Nanobody design against a ComFB family protein

The target is a late competence development ComFB family protein from Gammaproteobacteria.

Target sequence: MFQIKNFYEQLVQDYLWKRMEGEREEPWEGFFEDVACLALNRLPCRYVRHTVDLGAHLGDQDFADMESKVAEAVDKAIEQVRTHPRHRD

Starting nanobody, numbered sequentially along the chain: QVQLVESGGGLVQAGGSLRLSCAASGFTFSRKDMYWYRQAPGKEREWVAAIDAEDGSTEYADSVKGRFTISRDNAKNTVYLQMNSLKPEDTAVYYCYVLYPSRYWGQGTQVTVSA

Predicted structure:
């Protein structure tokens, strides 16, 4: 079994956590997961073996581009999940 | 709020050693990769070393491999840079850095290596 991860996973989680700071619990069970999934599906893939392999070499412009994409993807996902909540039966 | 406070800089002769520390607060330290960068006068800030939060793997710029060692102490929310065999070219302000979700930099600590 090999290990790889999408670099955007950490960025999405960090942004979402900070964006929703002050809320003690998610609005409903699975809200953060639903948002993260939608946001990641809107983002380009960036697979790495270790996050430091990419993070150490990000230039200012590359990071600014990634940061902007993450913010847009997460904010749109939040709005989508809030207006079309998913149900689990 | 995120805070990064570097310490341990100073003046040292070539061939000497220094250990830098960066005390972190305002985020879950144990879950975040930590980085050291440096900026020499008149030059762009450059990456020096990184330590992965997940498995502790380390990476170094070619110019410091074998001389510098990054480490972390999650109990103290602190990342370290052990600098050995220092050269005048290592003279710079050294910065601690974290990505959460924006980039955060410490104020830096000056390292001066005299010939």
């Amino acid at each position: 079994m090999f290990q790889i991860k999408n670099f955007y996973e950490q960025l999405v989680q960090d942004y979402l956590w900070k964006r929703m700071e002050g809320e003690r619990e998610e609005p409903w069970e699975g809200f953060f997961e639903d948002v993260a999934c939608l946001a990641l599906n809107r983002l380009p893939c960036r697979y790495v073996r270790h996050t430091v392999d990419l993070g150490a070499h990000l230039g200012d412009q590359d990071f600014a581009d990634m940061e902007s994409k993450v913010a847009e993807a997460v904010d749109k996902a939040i709005e989508q999940v809030r207006t079309h909540p998913r149900h689990r039966d | 709020q995120v805070q990064l406070v570097e310490s341990g800089g100073g003046l040292v002769q070539a061939g000497g050693s220094l250990r830098l520390s960066c005390a972190a607060s305002g985020f879950t330290f144990s879950r975040k990769d930590m980085y050291w960068y440096r900026q020499a006068p008149g030059k762009e800030r450059e990456w020096v070393a990184a330590i992965d939060a997940e498995d502790g793997s380390t990476e170094y710029a070619d110019s410091v491999k074998g001389r510098f060692t990054i480490s972390r102490d999650n109990a103290k929310n602190t990342v370290y840079l052990q600098m050995n065999s220092l050269k005048p070219e290592d003279t710079a302000v050294y910065y601690c850095y974290v990505l959460y979700p924006s980039r955060y930099w410490g104020q830096g600590t000056q390292v001066t290596v005299s010939a």

All structures and outcomes here are computed predictions, untested by experiment.

1. With Tyr35Phe and Arg103Asn, the binder is a weaker predicted hit than the starting design, which remains the running best. In CDR1, Tyr35 rests against target Val52, Gly55 and Ala56, while Arg103 in CDR3 lies against target Phe63 and forms a salt bridge with Asp60. The variant cannot be placed reliably on the target. Losing the positive charge is a plausible cause, but the missing tyrosine hydroxyl may also matter.

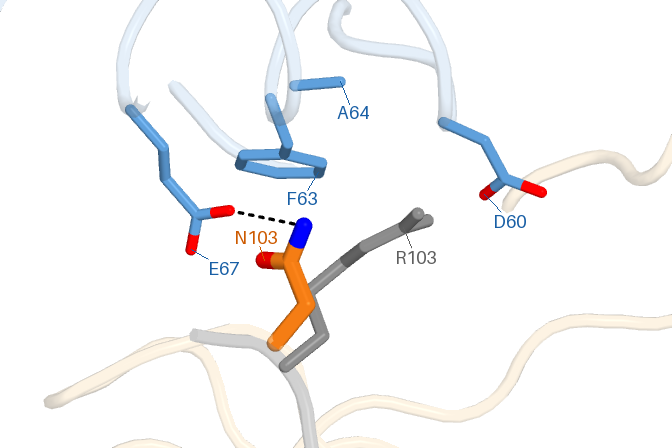
Arg103Asn beside target Asp60, Phe63 and Glu67, with the old side chain gray, the new one orange and target residues blue. Throughout, dashed lines are the polar contacts of just the one model drawn; only those that persist from model to model count as bonds in the text.

2. With Ser102Ile, the binder's modelled hold on the target loosens, and the change is dropped. Ser102 in CDR3 hydrogen-bonds to Glu67 on a target helix. The variant's binding position is uncertain, but a bulky hydrocarbon side chain probably makes a poor neighbour for that carboxylate.

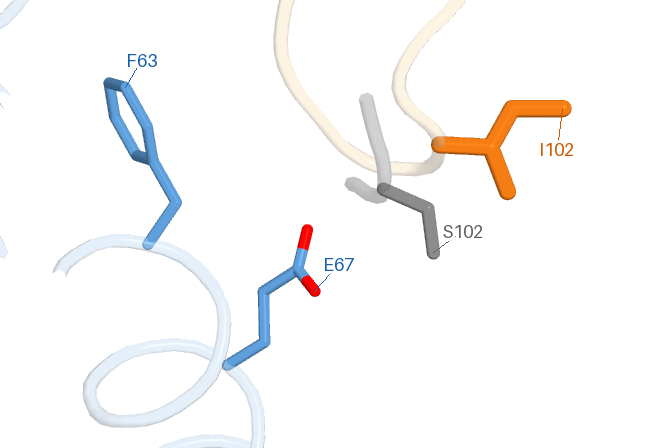
Ser102Ile near target Phe63 and Glu67.

3. After Leu99Ile, predicted binding improves greatly, and this design becomes the running best. Leu99 in CDR3 touches target Leu11 and Phe63, whereas isoleucine keeps only Phe63. The contacts alone do not explain so large a gain. Isoleucine branches closer to the backbone, which may steady the loop or fit this hydrophobic patch more comfortably.

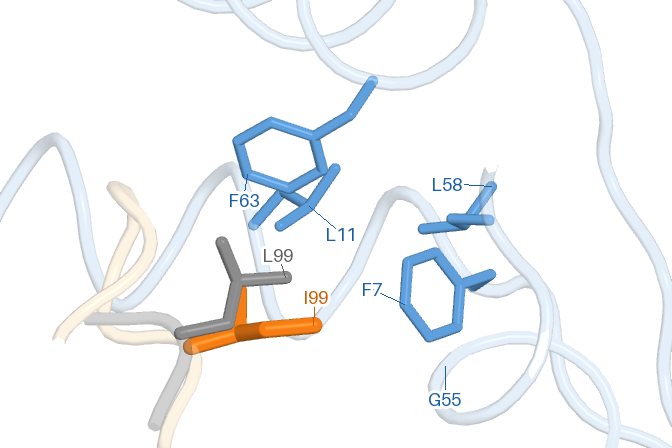
Leu99Ile among target Phe7, Leu11, Leu58 and Phe63.

4. Given Arg31Ser and Pro101Ala, the binder is expected to bind more strongly, and both changes carry forward. Position 31 in CDR1 has no lasting target contact either way. In CDR3, Pro101 lies against target Asp14, Tyr15 and Lys18; alanine gives up Lys18 but hydrogen-bonds to Asp14 through its backbone. Proline lacks the amide hydrogen needed to donate such a bond, a likely explanation, though the changes are not tested separately.

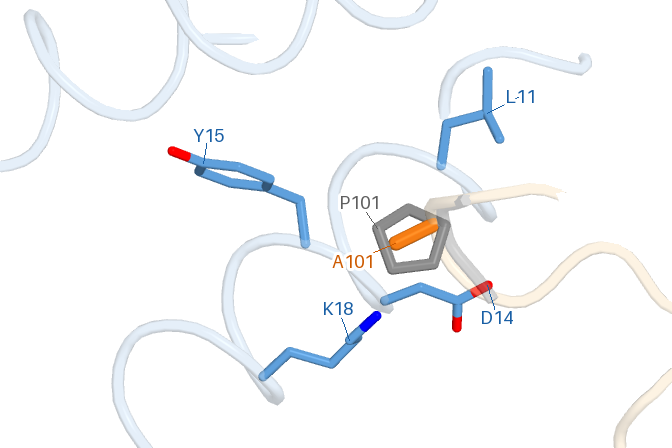
Pro101Ala beside target Asp14, Tyr15 and Lys18.

5. With Tyr100Phe, the binder is predicted to be a comparable hit to the running best, which keeps its tyrosine. This CDR3 ring sits against target Asp14 and Lys18, and phenylalanine also reaches Trp17 on the same helix. The hydroxyl appears dispensable, and the added aromatic contact brings no clear benefit here.

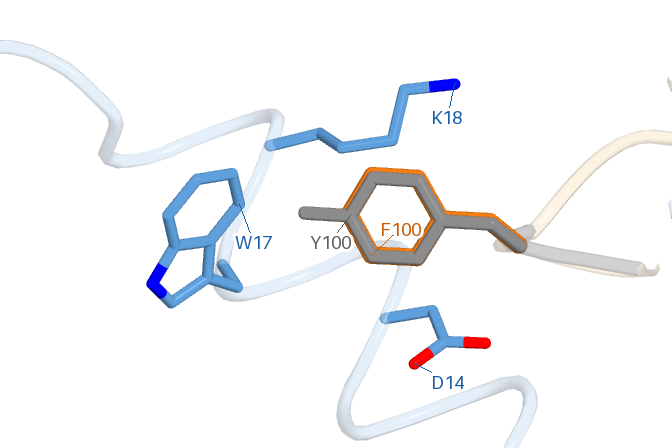
Tyr100Phe with target Asp14, Trp17 and Lys18.

6. With Asp52Glu and Ala101Pro, the computed hold loosens, and neither change is kept. Asp52 in CDR2 touches target His50 and Val52. Glutamate retains these, adding a salt bridge to target Lys5 and hydrogen bonds to His50 and the Thr51 backbone. Proline regains target Lys18 but forfeits the backbone bond to Asp14, and binder Lys32 loses its hydrogen bond to target Gln10. This fits a need for a free backbone amide at 101, although the longer glutamate may share the blame.

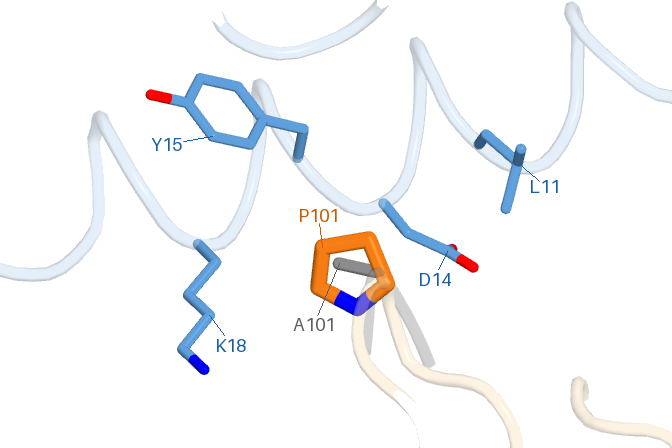
Ala101Pro beside target Asp14, Tyr15 and Lys18.

7. After Asp52His, modelled binding deteriorates, so aspartate stays. Histidine still touches target Val52 but exchanges the His50 contact for a hydrogen bond to Thr51. Elsewhere, binder Ile99 meets target Gly55, and binder Lys32 loses its bond to target Gln10. These distant shifts suggest that the larger ring alters how the nanobody sits.

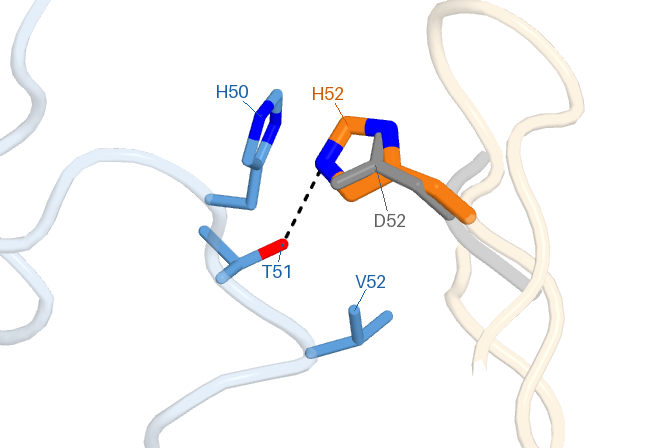
Asp52His near target His50, Thr51 and Val52.

8. Changed by Ile99Leu, the binder is expected to bind less strongly, and isoleucine is retained. Leucine touches target Phe7 and Leu11 as well as Phe63, yet the backbone bond from binder Ala101 to target Asp14 disappears. Together with trial 3, this suggests that side-chain shape and its effect on CDR3 matter more than broader hydrophobic contact.

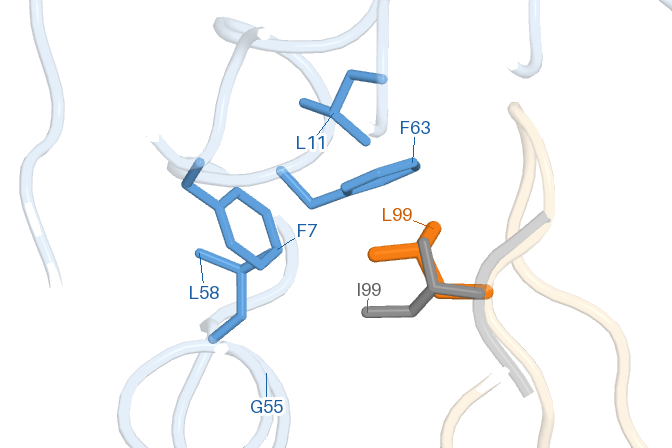
Ile99Leu among target Phe7, Leu11, Leu58 and Phe63.

9. The binder with Ile51Trp is a comparable predicted hit, and the running best stands. Either residue at this CDR2 position only grazes target Val52, so the extra bulk probably lies away from the interface.

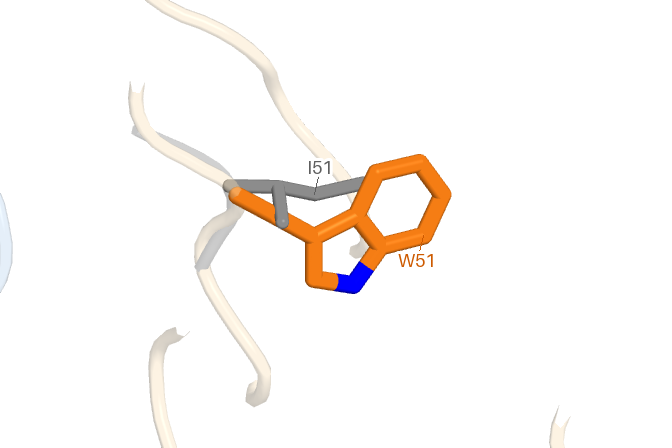
Ile51Trp, with no target residue near enough to be drawn.

10. With Glu54Asn, the predicted hold is essentially unchanged, and glutamate stays. Glu54 in CDR2 forms a salt bridge with Lys5 in a target loop, while asparagine simply rests against that lysine. The charge pair seems to add little, perhaps because water competes for it.

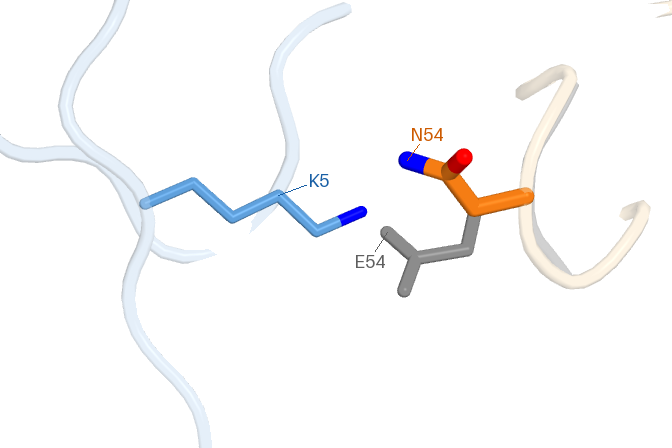
Glu54Asn beside target Lys5.

11. After Asp52Arg and Tyr104Ile, computed binding deteriorates sharply, and both are discarded. Arginine keeps the contacts with target His50 and Val52 and adds a salt bridge to Asp53. In CDR3, Tyr104 hydrogen-bonds to target Lys18, whereas isoleucine finds no stable partner. Binder Ile99 gains target Gly55, but binder Lys32 and Ser102 lose their bonds to target Gln10 and Glu67, respectively. Bulk at 52, the lost tyrosine or both may unsettle the wider interface.

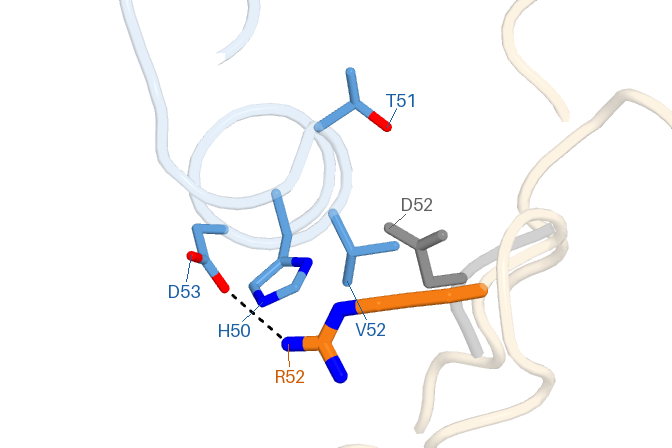
Asp52Arg near target His50, Thr51, Val52 and Asp53.

12. Given Asp33Tyr and Ser57Asp, the binder is expected to bind far less strongly, and neither carries forward. Asp33 in CDR1 hydrogen-bonds to target Thr51 and the backbone of Val52. Tyrosine touches both and keeps the Thr51 bond, but the backbone bond goes, as does that between binder Lys32 and target Gln10. In CDR2, position 57 loses its faint contact with target His50. Replacing the compact carboxylate at 33 is the likelier cause, though it is not isolated.

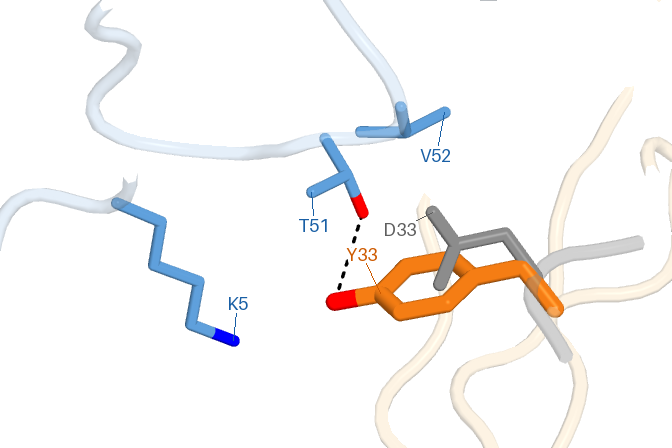
Asp33Tyr with target Lys5, Thr51 and Val52.

13. The binder with Tyr100Asn is a weaker predicted hit than the running best and is set aside. Tyrosine covers target Asp14 and Lys18, while asparagine merely brushes Asp14, and binder Lys32 again loses its bond to target Gln10. Since phenylalanine is tolerated, the broad ring appears to be what this helix surface needs.

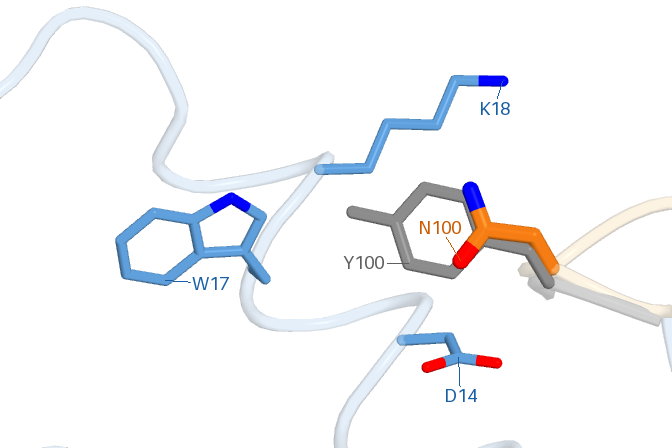
Tyr100Asn with target Asp14, Trp17 and Lys18.

14. With Asp33Trp and Glu59Lys, the modelled hold loosens greatly, and the running best stands. Tryptophan touches target Val52 but lacks aspartate's hydrogen bonds to Thr51 and the Val52 backbone. Binder Ala50 also parts from target Val52, and binder Lys32 loses its bond to target Gln10. In CDR2, Lys59 turns a like-charge approach to target Asp53 into a salt bridge. That looks helpful, so the harm probably arises at 33, but the lysine's own effect is unknown.

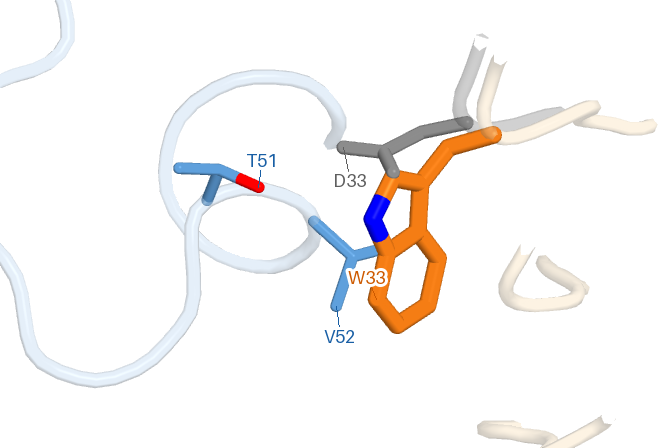
Asp33Trp beside target Thr51 and Val52.

15. After Ser57Gly and Tyr104Ala, predicted binding deteriorates, and both changes are dropped. Glycine gives up only a glancing contact with target His50, while alanine removes the hydrogen bond to target Lys18. As in trial 11, this points toward a role for binder Tyr104, although glycine could also make CDR2 too flexible.

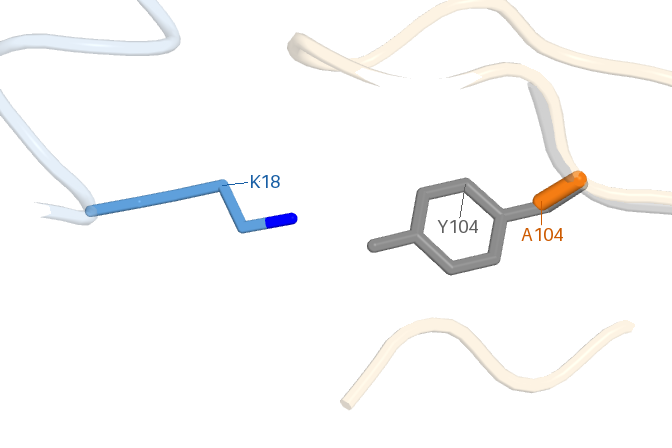
Tyr104Ala near target Lys18.

16. Changed by Thr28Pro, Lys32His and Tyr100Phe, the binder is expected to bind more strongly, and all three are kept. In CDR1, Thr28 has no persistent contact, whereas proline meets target Trp17. Lys32 bonds to target Gln10 and forms a salt bridge with Asp14; histidine lies against both and hydrogen-bonds to Asp14. Phe100 adds target Trp17 to its contacts with Asp14 and Lys18. Tyr100Phe alone is neutral in trial 5, so the gain presumably involves CDR1, perhaps with proline and phenylalanine jointly covering the tryptophan.

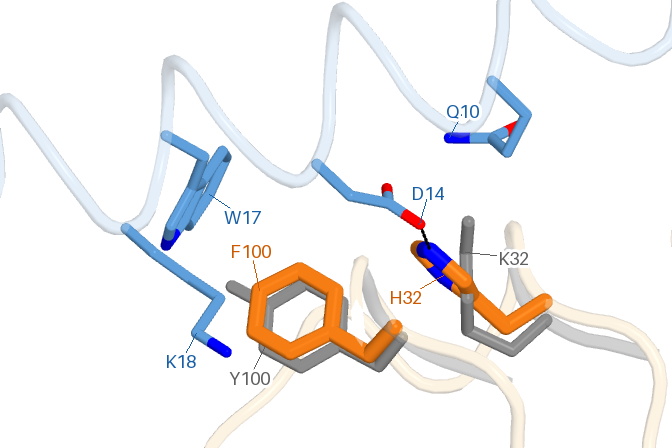
Tyr100Phe and Lys32His with target Gln10, Asp14, Trp17 and Lys18.

The best design overall comes from trial 16 and carries Thr28Pro, Arg31Ser, Lys32His, Leu99Ile, Tyr100Phe and Pro101Ala. Its predicted binding is far better than that of the start, with moderate confidence in the modelled interface.

Final sequence: QVQLVESGGGLVQAGGSLRLSCAASGFPFSSHDMYWYRQAPGKEREWVAAIDAEDGSTEYADSVKGRFTISRDNAKNTVYLQMNSLKPEDTAVYYCYVIFASRYWGQGTQVTVSA

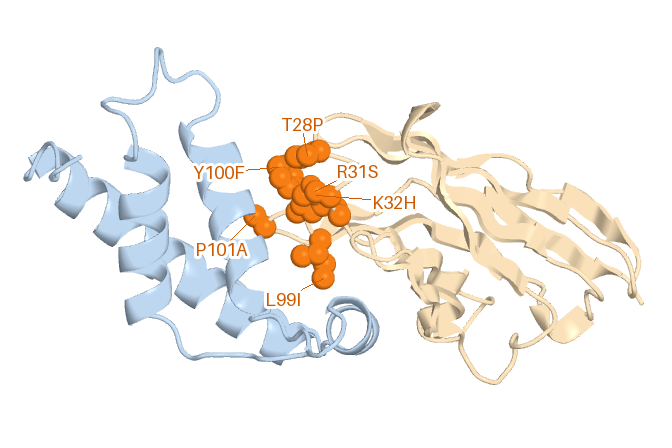
The final complex, with the target pale blue, the binder pale orange and side chains that differ from the start as orange spheres.

Along the target helix from Gln10 to Lys18, the predictions favor an aromatic ring at binder position 100. On the evidence of combined changes, they also favor alanine with its free backbone amide at 101, tyrosine at 104, and proline at 28 together with histidine at 32. Around target Phe63, they favor isoleucine over leucine at binder position 99, serine at 102 facing target Glu67, and probably arginine at 103 facing target Asp60.

Near target Thr51 and Val52, the predictions favor short aspartates at binder positions 33 and 52, while binder Tyr35 and Trp47 cover the adjoining surface around target Ala56. Every design with a larger residue at 33 or 52 fares worse, even when it gains a salt bridge. Those substitutions are best avoided, along with proline at 101, a small polar residue at 100 and a bulky hydrophobic one at 102, whereas binder positions 51 and 54 appear more forgiving.